# Mutating a nanobody against an HTH araC/xylS-type domain

The target is an HTH araC/xylS-type domain-containing protein from Hyphomicrobiales.

Target sequence: MIEQASAGTSLQAARRLIEANVPEPDLGPEFLCQRLGMSRAKLYRLFEPIGGVGAYIQQRRLTRAYHALTDPAQAHLYVGIIATRCGFGSASVFSRAFRQAFGLSPTDLRATHHHPDADNTNHADDNAFTSMRRQLLGMGAGRG

Starting nanobody, numbered sequentially along the chain: EVQLVESGGGLVQAGGSLRLSCVASGIIDSDNLLAWYRQPPGNERDWVATIVRGRTTYADSVKGRFTVSRDNAKNTLYLQMNSLEPEDTATYYCWDFDLYIWGQGTLVTVSS

This is the structural model for those sequences.
């Protein structure tokens, strides 16, 4: 049972629980209410100042996916495997959300991270050595 | 609790340059995913540039003109803006994806 501690303490506990459970497809308001012992109304109020619990969960999944897509140790994994490991149940949902948040597709991010032009691929020179990127990022992070 | 504070905004004529700073008040992991966003007056917030472990990605509208960099020893993220255009007028925000925190924003106005 959580005491009537400050909203910051309850929010911190909820954020830790979310982070530990990002891979779980069922992570959501019901999951959190059961585990934290709080009502939906309280959960929604807790996350309202930072843009809502649904948006928060999605942002945690997308951030983890970005790190995985840019991690050389995970370069061998298919994009769909990374999406599943981050809790996405649909490749199309993942790709759309990712593009909204970062302005480019997961595949394009991986291609940019690979940098074949910066790594001596002379036949496709389009200013690759300047770390120029051909990516656009959606406006997914501006909550608060 | 870590806070992000942007500075360096102001009024500049088209073709000019500005350097924005975003100073963190506490420990930020060098591997954190950091970004600059901007919000033009009356519009939605747009992504500008992202940096993680020295790797950078830019929106097409700013590539070749803007450079993002990070000084980990000073807990500071920079945005060097060159060849400014009136369309670059916006409030610029830094963002830490890993900590889920925004700065307060700094206003850049580019006059023709």
């Amino acid at each position: 049972m959580i005491e009537q501690a400050s909203a910051g303490t309850s929010l911190q506990a909820a954020r830790r629980l979310i982070e530990a459970n990002v891979p779980e497809p069922d992570l959501g308001p019901e999951f959190l209410c059961q585990r934290l012992g709080m009502s939906r109304a309280k959960l929604y109020r807790l996350f309202e100042p930072i843009g809502g619990v649904g948006a928060y969960i999605q942002q945690r999944r997308l951030t983890r996916a970005y790190h995985a897509l840019t991690d050389p140790a995970q370069a061998h994994l298919y994009v769909g495997i990374i999406a599943t490991r981050c809790g996405f149940g649909s490749a199309s949902v993942f790709s759309r959300a990712f593009r909204q948040a970062f302005g480019l597709s997961p595949t394009d991010l991986r291609a940019t991270h690979h940098h074949p032009d910066a790594d001596n691929t002379n036949h496709a020179d389009d200013n690759a050595f300047t770390s120029m990127r051909r990516q656009l990022l959606g406006m997914g992070a501006g909550r608060g | 609790e870590v806070q992000l504070v942007e500075s360096g905004g102001g009024l500049v004529q088209a073709g000019g340059s500005l350097r924005l700073s975003c100073v963190a008040s506490g420990i930020i992991d060098s591997d954190n995913l950091l970004a600059w966003y901007r919000q033009p007056p009356g519009n939605e917030r747009d992504w500008v540039a992202t940096i993680v472990r020295g790797r950078t990605t830019y929106a097409d509208s700013v590539k070749g003109r803007f450079t993002v960099s990070r000084d980990n020893a000073k807990n500071t993220l920079y945005l060097q803006m060159n060849s400014l255009e009136p369309e670059d007028t916006a409030t610029y925000y830094c963002w830490d994806f890993d900590l889920y925190i925004w700065g307060q924003g700094t206003l850049v106005t580019v006059s023709s």

All structures and binding outcomes here are computed predictions, with no affinity measurements behind them.

## Step 1: W95->F

W95->F, in the binder's CDR3, is predicted to stabilize the complex. Both rings only graze the target's Q59, but the pose shifts and binder framework residue W47 now rests against target L104. The smaller ring may let the nanobody settle more favorably. F95 joins the parent sequence.

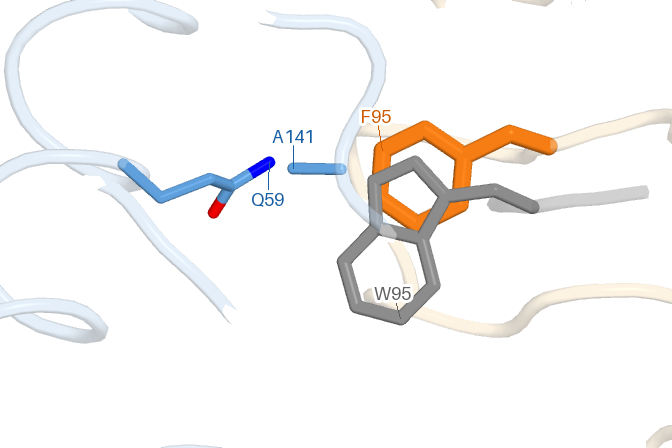
W95->F near target Q59 and A141, with the old side chain in gray, the new one in orange and target residues in blue. The close-ups each come from a single predicted structure, whose polar contacts are dashed; a bond that most other predictions lack is treated as absent in the text.

## Step 2: R53->L

R53->L in CDR2 is expected to hurt badly. The arginine hydrogen-bonds to the target's H67 and to both the side chain and backbone of T70. Leucine's side chain cannot form such bonds and finds no lasting contact. The binder moves, bringing its T57 against target L104, which apparently does not compensate. R53 stays.

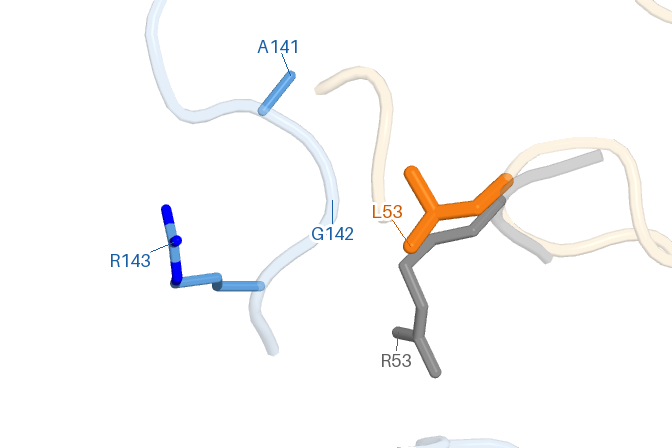
R53->L with target A141, G142 and R143, the old binder overlaid on the new pose.

## Step 3: V52->G

V52->G, also in CDR2, is predicted to be harmful. Valine lies against target T70, and glycine has no side chain to fill that space. In the altered pose, binder R53 trades a hydrogen bond to T70 for a salt bridge with target D71, while binder W47 leaves L104. The lost packing probably outweighs the new charge pair, and valine is kept.

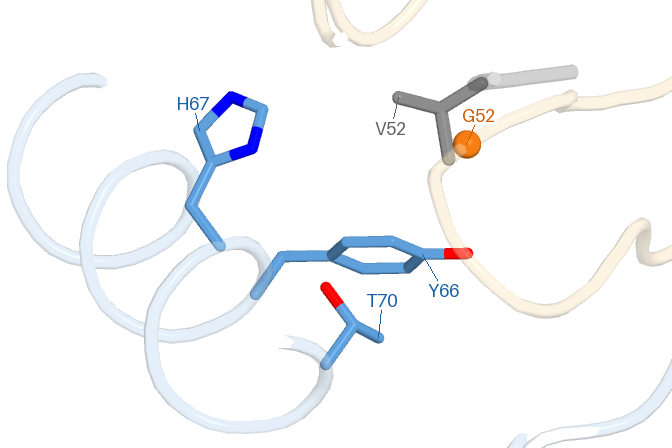
V52->G beside target Y66, H67 and T70.

## Step 4: L33->I

The CDR1 mutation L33->I is predicted to destabilize the complex. Leucine touches the target's aromatic Y66 and F102. Isoleucine, which branches closer to the backbone, meets Y66 and H67 instead. The pose changes, and binder W47 comes off L104. Since these residues are isomers, shape is the likely issue. L33 remains.

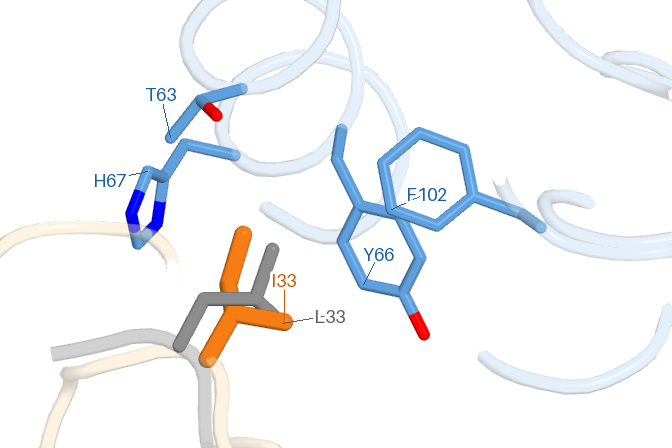
L33->I among target T63, Y66, H67 and F102.

## Step 5: D31->N

D31->N in CDR1 is expected to help. Either residue only brushes target H67, although binder R55 gains a hydrogen bond to the backbone of target H113. Removing a negative charge may matter, but the local contacts do not explain the gain. The parent sequence now carries N31 and F95.

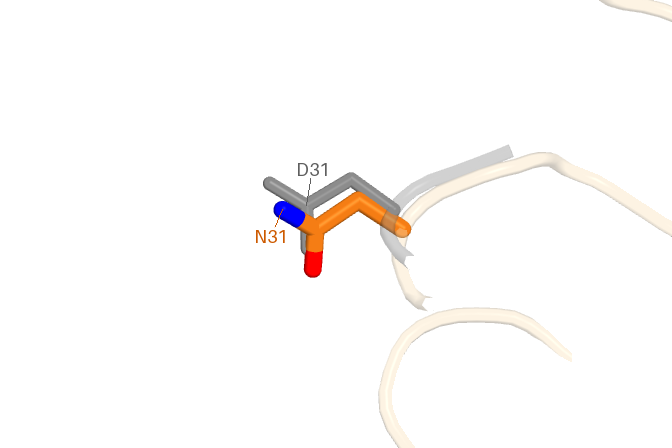
D31->N, with no target residue close enough to be drawn.

## Step 6: L33->F

L33->F is predicted to be very harmful. The ring contacts target T63, Y66 and H67 but misses F102, which leucine reaches.

The binder shifts, its Y37 meeting target L137 and its V52 meeting Y66. Meanwhile, Y37 loses its hydrogen bond to the target's A101 backbone, binder W47 leaves L104, and binder F97 leaves T63. The extra bulk seems to dislodge the neighbors, so leucine is retained.

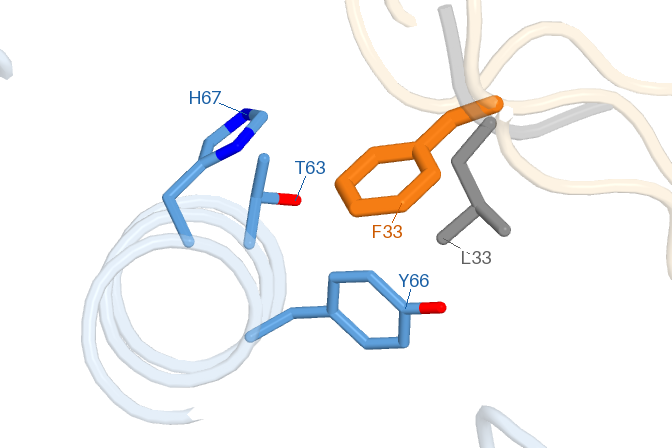
L33->F with target T63, Y66 and H67, the old binder overlaid on the new pose.

## Step 7: L33->P

L33->P is predicted to destabilize the complex severely. No reliable binding arrangement emerges, so there are no new contacts to interpret. Proline restricts the backbone and lacks leucine's reach, either of which could spoil the fit against target Y66 and F102. The mutation is dropped.

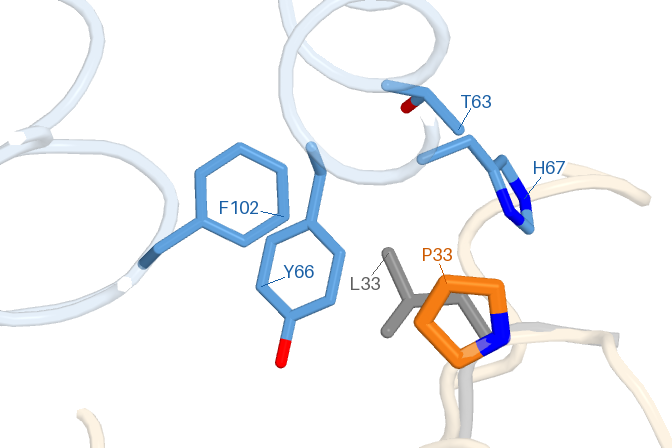
L33->P near target T63, Y66, H67 and F102.

## Step 8: L33->R

L33->R is expected to hurt greatly. Here too, the binder cannot be placed with confidence. A long, charged side chain is plausibly a poor match for the nonpolar site that leucine occupies against target Y66 and F102. The parent sequence is unchanged.

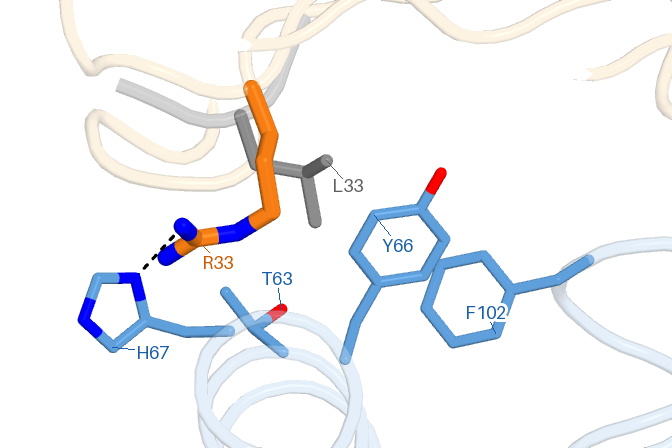
L33->R near target T63, Y66, H67 and F102.

## Step 9: R53->Y

With R53->Y, the prediction is a strongly destabilized complex. In this comparison, neither arginine nor tyrosine holds a persistent target contact, so direct contacts do not account for the penalty. Elsewhere, binder T57 gains packing with target L104, and binder R55 loses its bond to the H113 backbone. Arginine stays.

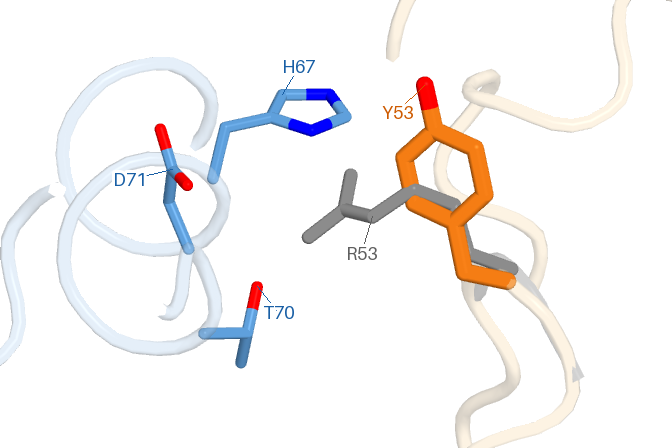
R53->Y near target H67, T70 and D71.

## Step 10: F95->Y

F95->Y is predicted to be helpful. Phenylalanine hardly reaches target Q59, whereas tyrosine hydrogen-bonds to it. The added hydroxyl likely gives the glutamine a polar partner while preserving the ring size. The parent sequence now contains N31 and Y95.

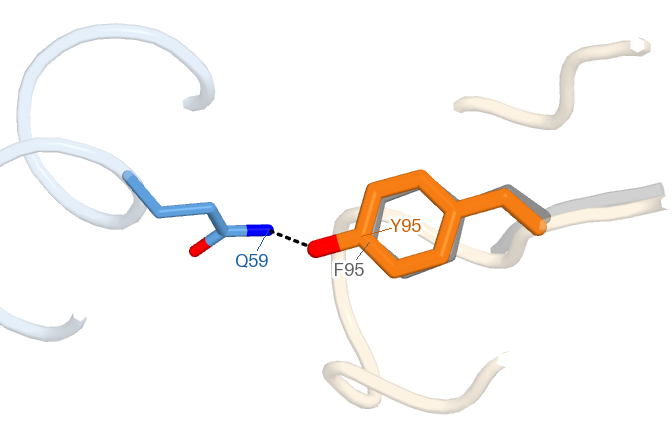
F95->Y next to target Q59.

## Step 11: L33->I

On this updated parent sequence, L33->I is expected to hurt substantially, more than in step 4. Isoleucine again keeps target Y66 but exchanges F102 for H67, and this time binder F97 loses its packing with target T63. The repeated loss of F102 suggests that this contact matters. Leucine remains.

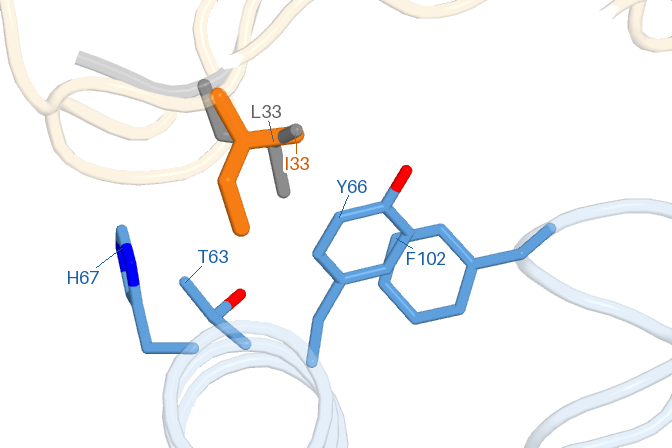
L33->I among target T63, Y66, H67 and F102.

## Step 12: Y100->F

Y100->F in CDR3 is predicted to be harmless, with no clear benefit. Removing the hydroxyl costs a hydrogen bond to the backbone of target I50, but the ring still sits against target I50, Y56 and Q59. Ring packing therefore appears to be this position's main contribution. The parent sequence keeps Y100.

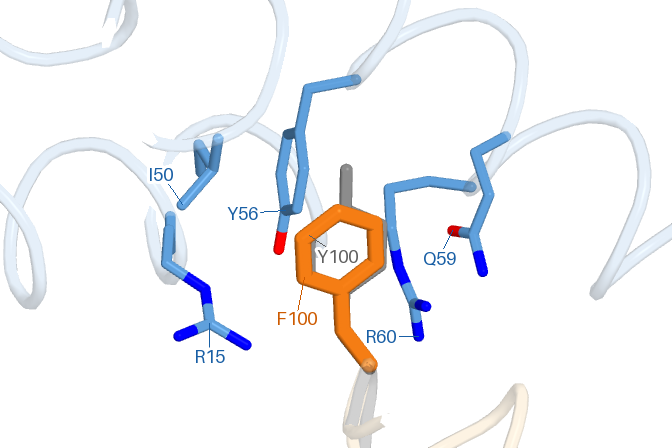
Y100->F with target R15, I50, Y56, Q59 and R60, the old binder overlaid on the new pose.

## Step 13: T50->K

T50->K, in the binder's CDR2, is predicted to be highly harmful. Threonine nestles against target Y66, while the longer lysine contacts F102 instead. The pose moves, and although binder R53 gains packing with T70, binder Y37 loses its bond to the A101 backbone. Length or charge could be responsible. Threonine is kept.

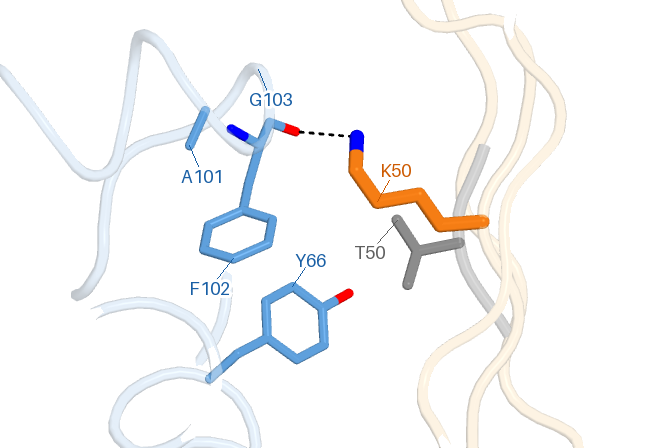
T50->K beside target Y66, A101, F102 and G103.

## Step 14: R53->Q

R53->Q is expected to hurt, though less than leucine or tyrosine did. In the current parent sequence, arginine hydrogen-bonds to target H67 and T70, including the T70 backbone. Glutamine is polar but shorter and uncharged, and it keeps no stable contact. All the replacements tried suggest that arginine's reach or charge is useful, so it stays.

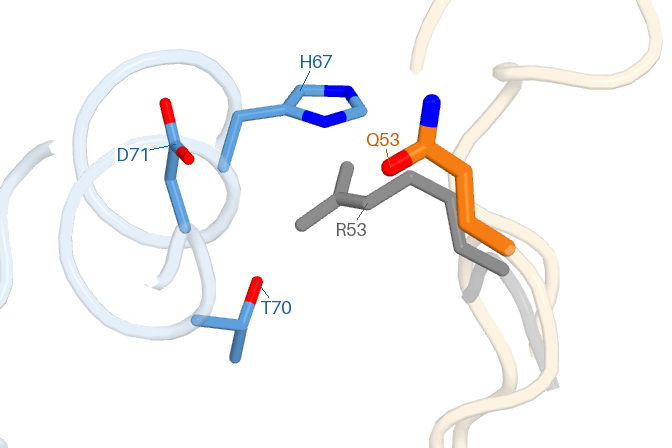
R53->Q near target H67, T70 and D71.

## Step 15: T50->M

T50->M is predicted to destabilize the complex sharply. Like lysine, methionine swaps target Y66 for F102, the pose shifts, and binder Y37 loses its bond to the A101 backbone. Because methionine is neutral, the shared pattern points to length more than charge. T50 is retained.

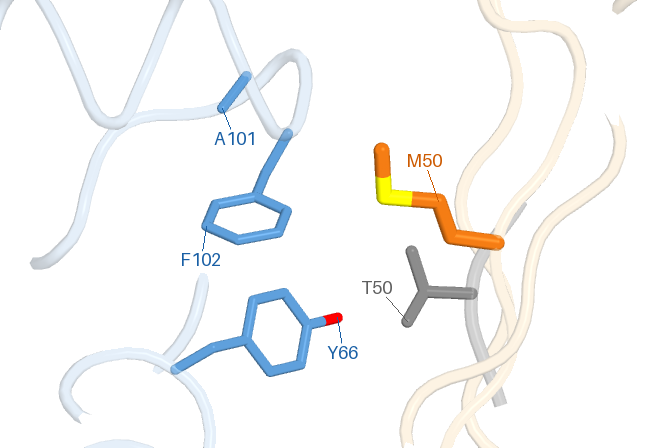
T50->M beside target Y66, A101 and F102.

## Step 16: D98->T

D98->T in CDR3 is predicted to be harmful. The backbone hydrogen bond to target R60 survives, but aspartate's hydrogen bond and packing with target H67 disappear. Binder R53 also loses its bond to the T70 backbone. The carboxylate probably suits the histidine better than threonine's short hydroxyl does, and it may help position R53. Aspartate stays.

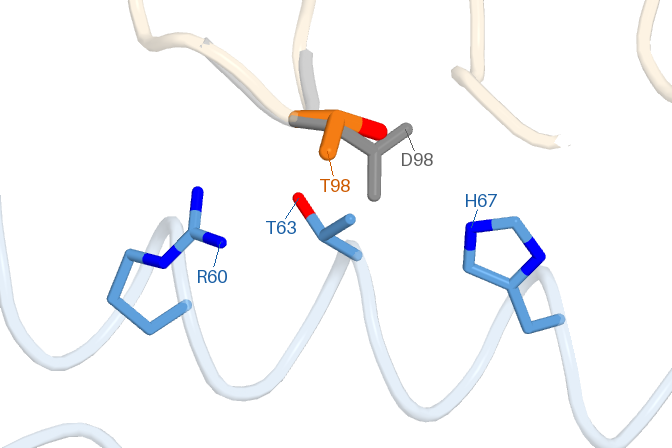
D98->T with target R60, T63 and H67, the old binder overlaid on the new pose.

## Step 17: L33->Y

L33->Y is expected to hurt severely. Leucine's fit against target Y66 and F102 gives way to a model with no dependable placement. Together with the phenylalanine result, this suggests that the site accommodates aromatic rings poorly. The mutation is not carried forward.

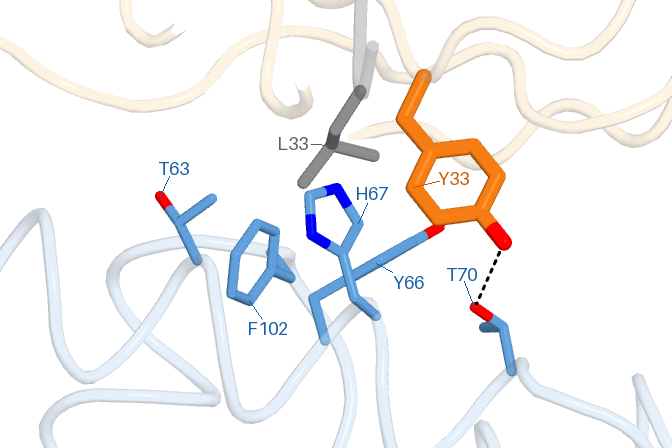
L33->Y near target T63, Y66, H67, T70 and F102.

## What the predictions favor for this target

The best design is the one from step 10, carrying D31->N/W95->Y. It is predicted to form a much more stable complex than the starting nanobody, and its interface is modelled with confidence.

Final sequence: EVQLVESGGGLVQAGGSLRLSCVASGIIDSNNLLAWYRQPPGNERDWVATIVRGRTTYADSVKGRFTVSRDNAKNTLYLQMNSLEPEDTATYYCYDFDLYIWGQGTLVTVSS

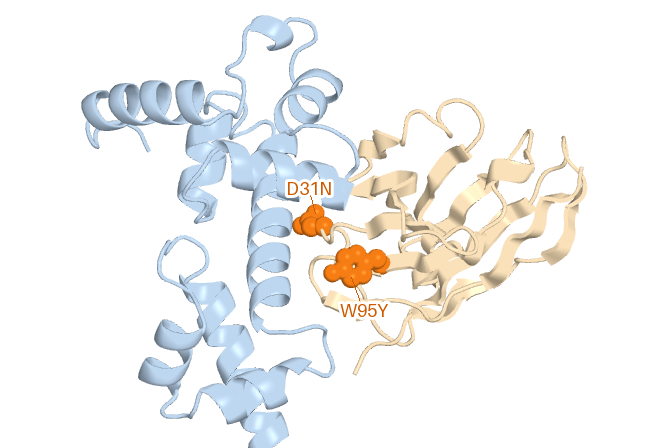
The whole final complex, with the target in pale blue, the binder in pale orange and the side chains that differ from the start as orange spheres.

Around target Y66 and F102, the predictions favor closely fitted side chains: leucine at binder position 33, compact threonine at 50, and valine over glycine at 52. At target H67 and T70, they favor the hydrogen bonding of binder R53 and D98.

Target Q59 is best served by tyrosine at binder position 95, while either tyrosine or phenylalanine at 100 covers target I50, Y56 and Q59. Asparagine is preferred to aspartate at binder position 31, for reasons that remain unclear.

Other binder residues support the modelled interface but were never mutated. F97 lies against target T63 and F102, and the backbone of F97 through L99 bonds to target Q59, R60 and R15. Y37 bonds to the A101 backbone, W47 covers F102 through L104, and R55 and T57 engage H113, with T57 also touching L109.

The predictions argue against extra bulk, charge, proline or even altered branching at binder position 33, long side chains at 50, and giving up R53 or D98. New contacts generally appear to be a poor trade when they displace this existing fit.